Scientist: The target is a DUF2132 domain-containing protein: MNTSNDPLHGKKLAEILDELLDYYGGFEGLSRKIEIRCFCIDPSVKSSLRFLRTTPWAREKVENLYLYVLRQKAKQAS

The starting binder is an antibody Fv: VH: EVKLVESGPELKKPGETVKISCKASGFSLTRYAINWVKQAPGKGLKWMGWITAFLGRTTYADDFKGRFAFSLETSASTAYLQINNLKNEDTATYFCARDSRHRIILDYWGQGTTLTVSS VL: DIVMTQAPATLSVTPGDRVSLSCRASQSVYNYLYWYQQKSHESPRLLLKYTSQSLSGIPSRFSGSGSGSDFTLTINSVEPEDVGMYYCQNDVGSRATFGGGTKLEIK

Predicted complex (target, then binder):
Amino acid sequence: MNTSNDPLHGKKLAEILDELLDYYGGFEGLSRKIEIRCFCIDPSVKSSLRFLRTTPWAREKVENLYLYVLRQKAKQAS
Amino acid sequence: EVKLVESGPELKKPGETVKISCKASGFSLTRYAINWVKQAPGKGLKWMGWITAFLGRTTYADDFKGRFAFSLETSASTAYLQINNLKNEDTATYFCARDSRHRIILDYWGQGTTLTVSS
Amino acid sequence: DIVMTQAPATLSVTPGDRVSLSCRASQSVYNYLYWYQQKSHESPRLLLKYTSQSLSGIPSRFSGSGSGSDFTLTINSVEPEDVGMYYCQNDVGSRATFGGGTKLEIK
């Protein structure tokens, strides 16, 4: 039944954050790319996930950045 | 007890520079951001931005990109607002305020620093 | 950027009146809406957070309501000490925006 074109289908927020941290080189790189307070003020994976799970506008920004990263990875592979 | 104590009133001429200090006690500048807020005489509150100790990160509201610079001296528990090339419209009271870390809920405010810029 | 619009600009009342101050956002700010009071020659004071959450030391006559883009601060029975400016503020997008304020004064 899962025939969605959603590239985030089945993807957990924790996995998205881990992949973004890997891609951008930790919170230092991630915070320079996207200005969300949980990445800019004493950041940690735990505190960031808590903030993103309770903050819809921030979660949307993170998910949109992840979609951008997926497109960049697809370009690099071609 | 959380406290923010700002430097005293400033009287300046156009073209000069001012540096306002905000000394924090009762919390660590490594754990919280400091926000700056402008209030021109008879006018409302205007958020200028925030600064954090993490990588010295700053955020400026659009109207305050340019002549305004935030800095921190974490060893002295002090935040600074510097305004270069002062203009008459910079005449205002400037507040520093602590937020609630990940949300900008300004629960502790300095007493305000009055800046007068006149020729 | 989110624009916060407060109305009325000035509200002249008699002590004991029930008054409502409006705050409207140009787009949804969810419940991330905070209210401040500023008396003459003082620093602002946080009155309410998350639209309607009271804080210790704030009189119970202050209450908040609304959601999304339309918010109200209500003072059930105005007292002379309530004279001052009232500001709403949101922090959506990790940036803060204040409304223009409502001046509360006694007739």

Where do they meet?

Colleague: The heavy chain covers a largely helical surface, including target R37, C40, D42 and F51, while the light chain reaches target W57. Binder residues carry H: or L:, target residues have no prefix, and numbering is sequential along each chain. All structures and binding changes here are computed, with no confirmation by measurement.

Scientist: The first step is H:D99E/L:S94R/L:R95K. H:D99 and L:R95 form salt bridges with R37 and E35 respectively, and L:S94 hydrogen-bonds to R37's backbone. Does this disrupt association?

Colleague: Yes, severe disruption is predicted, and no reliable pose emerges. Lengthening the acid and adding a positive charge may both upset the fit around R37.

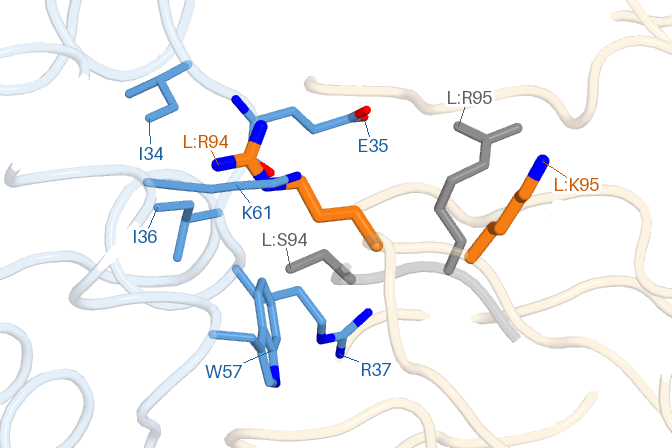
L:S94R/L:R95K laid onto the earlier pose near target E35 and R37, with old side chains gray, new ones orange and target residues blue. The close-ups each come from a single predicted structure, whose polar contacts are dashed; the text follows the consensus of the predictions, so the two can differ.

Scientist: In L:Y32Q/L:L55M/L:G93N, only the tyrosine has substantial contacts beforehand, with W57 and T54's backbone. Is binding worse or better?

Colleague: Better, by prediction, making this the best design so far. L:Q32 hydrogen-bonds to W57 and L:N93 to K61, while L:M55 has no lasting contact. Either amide could explain the gain.

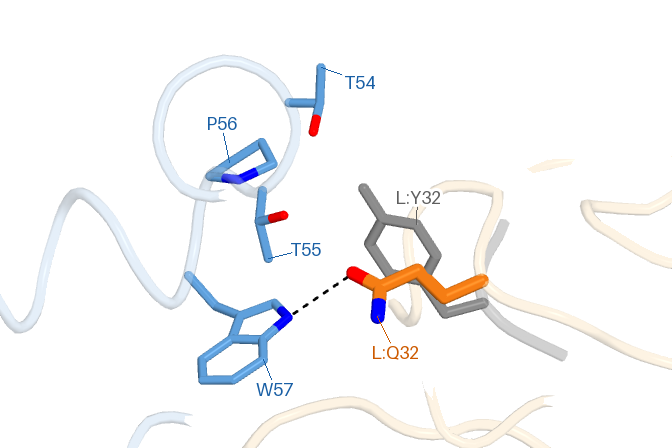
L:Y32Q beside target T54 and W57.

Scientist: H:R57G/H:T59N/H:R103G replaces residues that bond to S31, to E35, and to T54 and T55, respectively. Does it leave binding intact?

Colleague: No, predicted binding is badly impaired, without a trustworthy pose. Two glycines may remove too much packing and loosen the loops.

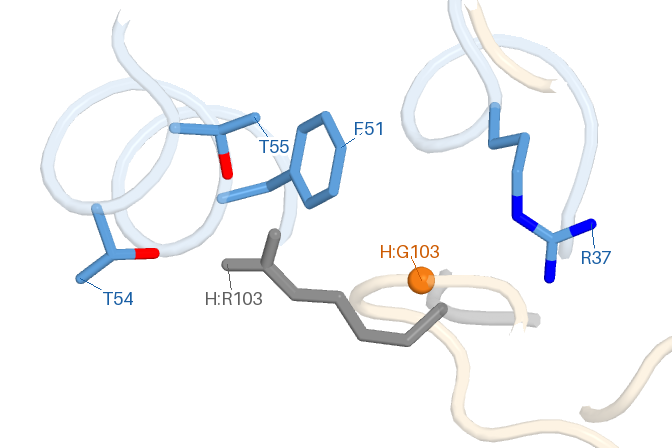
H:R103G near target F51, T54 and T55.

Scientist: H:R57Y/L:Q32K changes the hydrogen-bond partners of S31 and W57. Does it weaken binding?

Colleague: Yes, greatly, in the prediction. The pose is too uncertain to read, though lysine may be a poor substitute for a neutral amide beside W57.

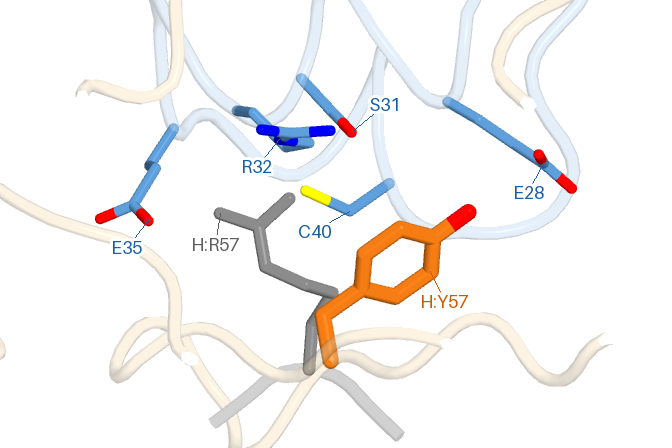
H:R57Y near target S31 and R32.

Scientist: Take H:R101G/H:R103T/L:V92E. H:R101 pairs with D42, H:R103 contacts F51, T54 and T55, and L:V92 rests against W57. Is the effect on affinity positive, negative or null?

Colleague: Negative, as modelled. Packing against F51 and W57 survives, as does H:G101's backbone bond to R37, but the arginines' bonds to D42, T54 and T55 disappear. The missing salt bridge plausibly contributes.

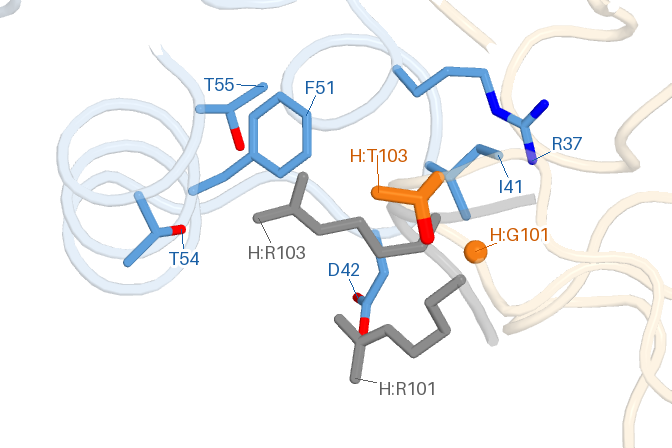
H:R101G/H:R103T near target R37, D42 and F51.

Scientist: H:R31S/H:D99F/H:H102F removes salt bridges to D42 and R37, plus a histidine that bonds to I41's backbone and lies against C38, S47 and F51. Should I expect a boost?

Colleague: No, expect a steep decline, with no dependable pose. Phenylalanine offers neither charge pairing nor side-chain hydrogen bonds, which this region probably needs.

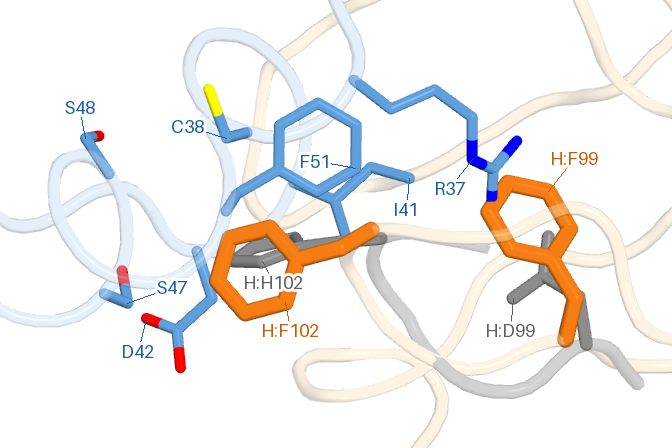
H:D99F/H:H102F laid onto the earlier pose near target R37, I41 and F51.

Scientist: H:R103P/L:N93F replaces the arginine touching F51, T54 and T55, and the asparagine bonded to K61. Does it disrupt association?

Colleague: No, association is predicted to improve, and this becomes the best design so far. H:P103 keeps the F51 contact, and L:F93 lies against W57 and K61. Aromatic packing, a stiffer loop, or both may outweigh the lost hydrogen bonds.

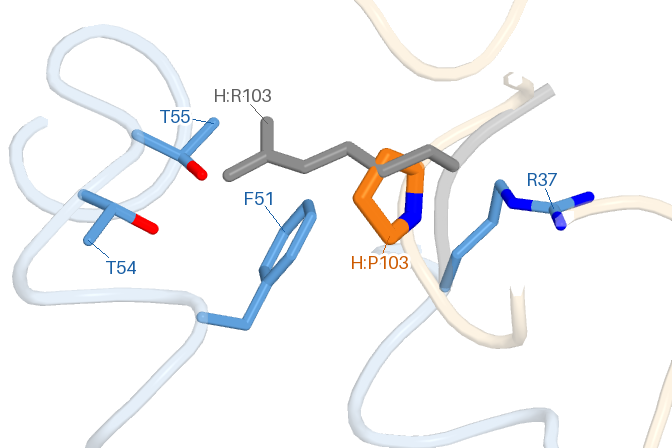
H:R103P near target F51, T54 and T55.

Scientist: For H:Y32I/H:H102T, the tyrosine only grazes I41, while the histidine bonds to its backbone. Is binding worse or better?

Colleague: Worse, computationally. H:I32 remains marginal, and H:T102 keeps R37, C38 and F51 but loses the I41 bond and S47 contact. Threonine is probably too short to reach them.

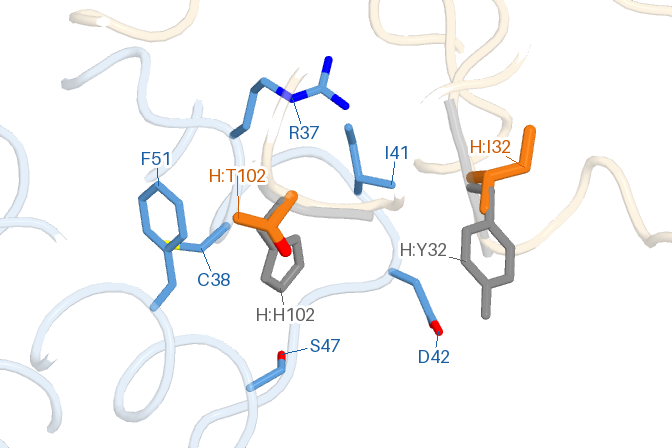
H:Y32I/H:H102T near target C38, I41 and S47.

Scientist: H:P103Y/L:F93G changes the proline on F51 and the ring on W57 and K61. Does binding stay intact?

Colleague: No, the prediction has it impaired. H:Y103 touches F51 and bonds to T55, but L:G93 hardly reaches the target, and H:H102 loses its bonds to R37 and I41. Either loss could matter.

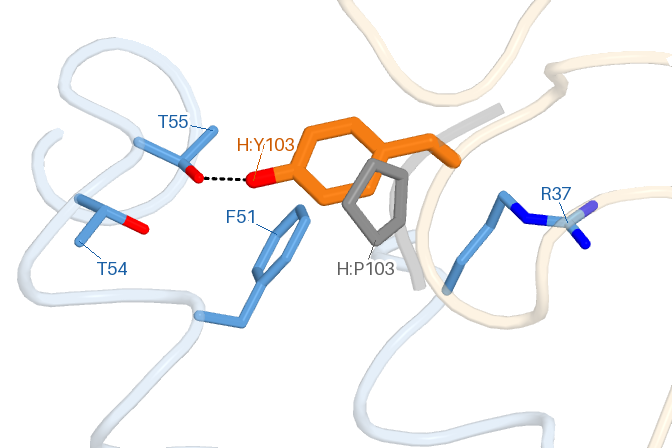
H:P103Y near target F51 and T55.

Scientist: H:L55G/H:R101G removes a leucine resting on E28 and an arginine paired with D42. Does that weaken binding?

Colleague: Yes, predicted binding falls. Both contacts go, although the backbone bond to R37 persists. That suggests at least one of these side chains is useful.

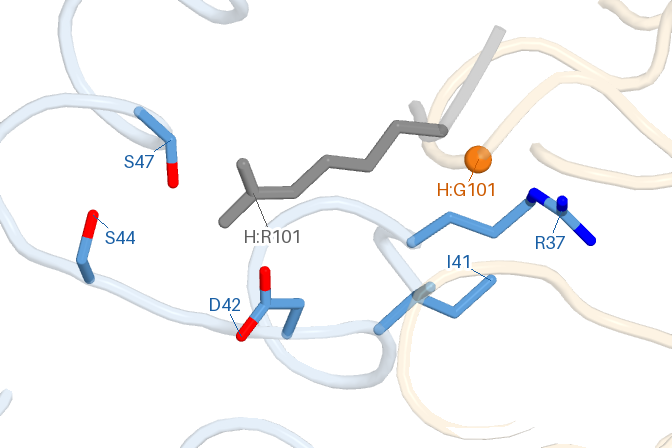
H:R101G near target R37 and D42.

Scientist: H:S28T/H:L55G/H:R101G combines that pair with a mutation at a serine lacking stable target contact. Is the effect positive, negative or null?

Colleague: Negative in the model, against the best design so far. H:T28 finds no partner, so apparently nothing offsets the same losses at E28 and D42.

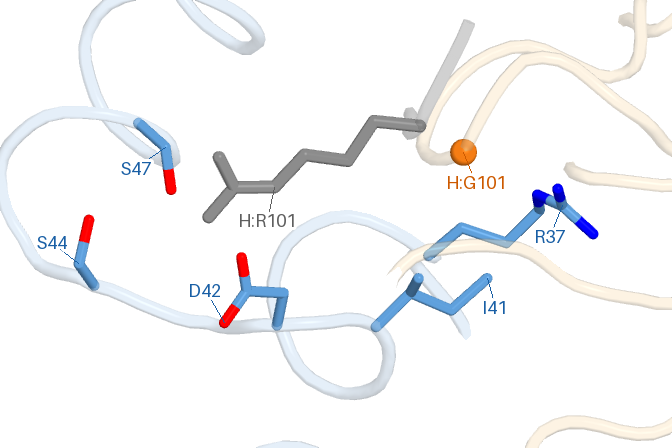
H:R101G with target D42, S44 and S47.

Scientist: In H:I104L/H:D107E, the isoleucine sits against R37 and the aspartate has no regular target partner. Should I expect a boost?

Colleague: Yes, a boost is predicted, and both mutations join the best design so far. H:L104 still touches R37, H:E107 stays unengaged, and H:R101 gains a bond to S47. A subtle loop adjustment is possible, but the contacts don't clearly explain the gain.

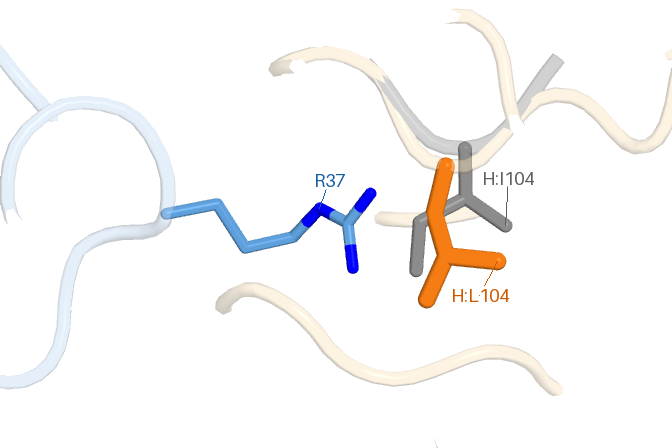
H:I104L beside target R37.

Scientist: L:Q32Y/L:F93G restores two starting residues, replacing the amide bonded to W57 and the ring against W57 and K61. Does it disrupt association?

Colleague: Yes, modelled association suffers greatly. L:Y32 bonds to T54's backbone and touches T55, P56 and W57, but L:G93 offers little, and L:Y30 loses P56. Tyrosine's broader contact seemingly cannot replace the amide and ring together.

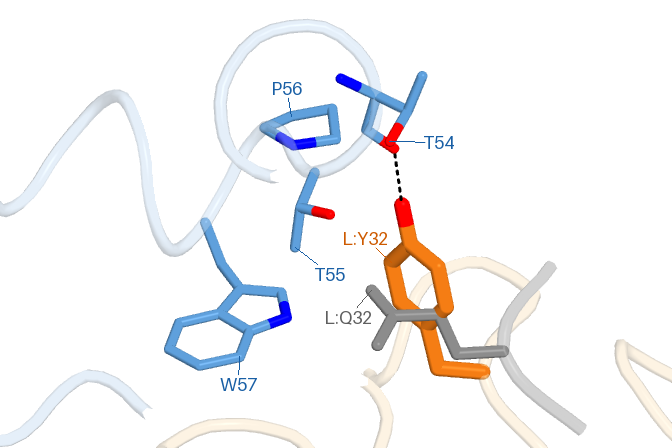
L:Q32Y near target T54, P56 and W57.

Scientist: H:F54W/H:R57W changes a ring against F27, C40 and P43, and an arginine bonded to S31 near the positive R32. Is binding worse or better?

Colleague: Neither; it is predicted to be about unchanged, so the mutations aren't kept. H:W54 adds E28, and H:W57 covers S31, R32 and C40. Extra packing and less repulsion may balance the lost hydrogen bonds.

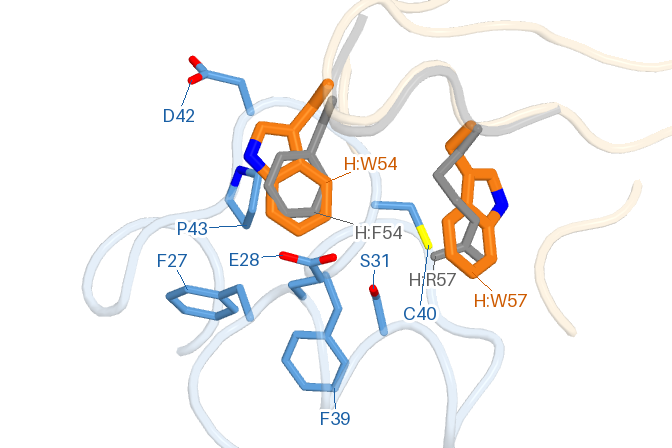
H:F54W/H:R57W near target F27, S31 and C40.

Scientist: H:L55A/H:R57G trims the residues touching E28 and S31. Does it leave binding intact?

Colleague: Yes, predicted binding is essentially untouched, and the best design so far stands. H:A55 still reaches E28, while H:G57 disengages. The arginine's S31 bonds seem dispensable, perhaps because repulsion from R32 offsets them.

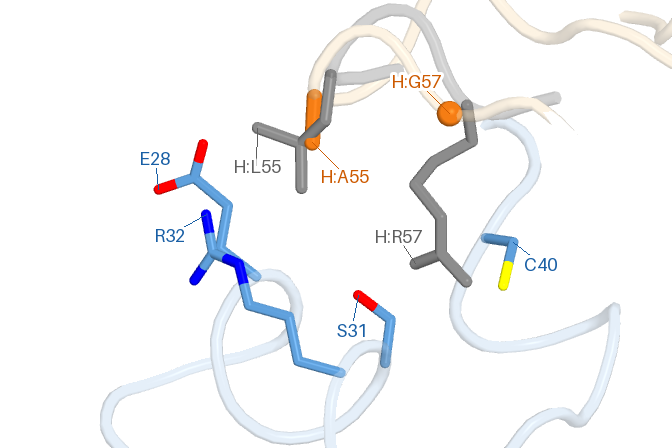
H:L55A/H:R57G near target E28, S31 and R32.

Scientist: Consider H:T59S/L:F93H/L:S94L. The threonine skims E35, the phenylalanine covers W57 and K61, and the serine bonds to R37's backbone. Does this weaken binding?

Colleague: Yes, according to the prediction. H:S59 disengages, L:H93 keeps only W57, and L:L94 trades R37 for packing against E35, I36 and W57. The K61 and R37 contacts may be worth more than their replacements.

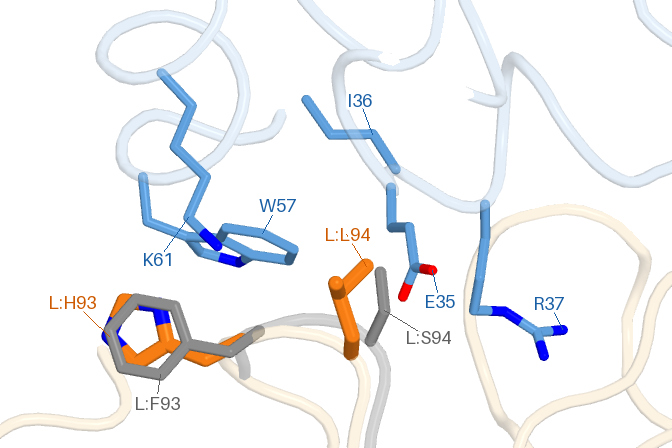
L:F93H/L:S94L near target R37, W57 and K61.

Scientist: H:L104V/L:Q32R/L:F93L alters the leucine on R37, the amide bonded to W57, and the ring on W57 and K61. Is the effect positive, negative or null?

Colleague: Strongly negative, as computed. H:V104 retains R37, but L:R32 makes only glancing contact, L:L93 misses K61, and L:S94 loses its R37 bond. Like lysine, arginine cannot accept a hydrogen bond from tryptophan, which may contribute.

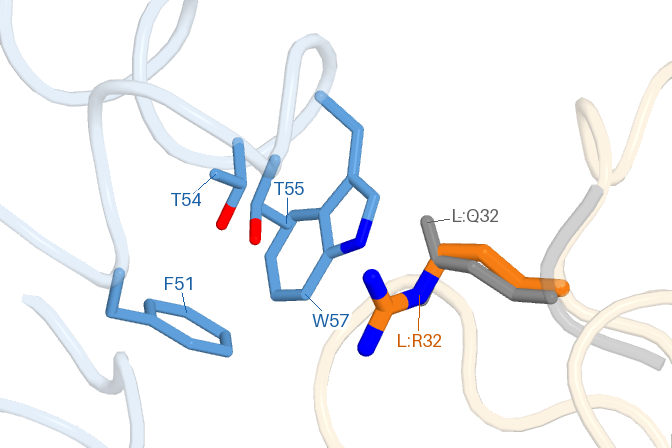
L:Q32R near target T54, T55 and W57.

Scientist: Which design is best overall?

Colleague: The one carrying H:R103P/H:I104L/H:D107E and L:Y32Q/L:L55M/L:G93F. Its predicted binding is far better than the starting design's, with moderate confidence in the interface. Its sequence is: VH: EVKLVESGPELKKPGETVKISCKASGFSLTRYAINWVKQAPGKGLKWMGWITAFLGRTTYADDFKGRFAFSLETSASTAYLQINNLKNEDTATYFCARDSRHPLILEYWGQGTTLTVSS VL: DIVMTQAPATLSVTPGDRVSLSCRASQSVYNQLYWYQQKSHESPRLLLKYTSQSMSGIPSRFSGSGSGSDFTLTINSVEPEDVGMYYCQNDVFSRATFGGGTKLEIK

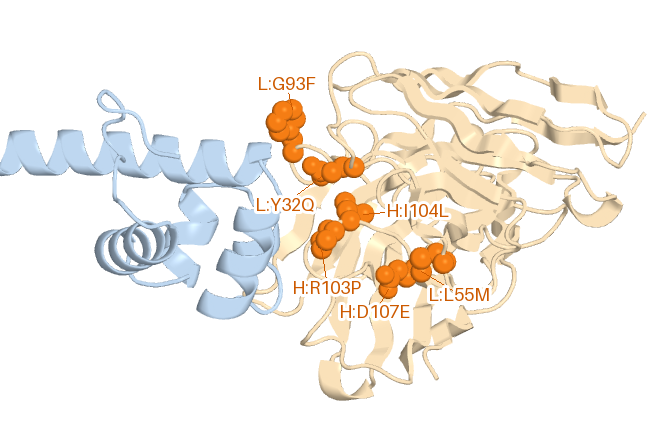
The final complex, with the target pale blue, the binder pale orange and side chains differing from the start as orange spheres.

Scientist: What does this target want from a binder?

Colleague: Mutations come in groups here, so individual roles are inferred. Around R37, the predictions favor an acid at H:D99, a small polar residue at L:S94 and aliphatic packing at H:L104. They also favor the positive H:R101 facing D42, H:H102 bonding to I41's backbone, and the compact H:P103 against F51. At W57, they prefer a neutral amide at L:Q32 and an aromatic L:F93 that also reaches K61.

H:F54, H:L55 and H:R57 tolerate some variation. The predictions argue against a positive charge replacing L:Q32, shrinking H:R101, H:H102 or L:F93, and crowding R37 with larger residues in place of H:D99 or L:S94.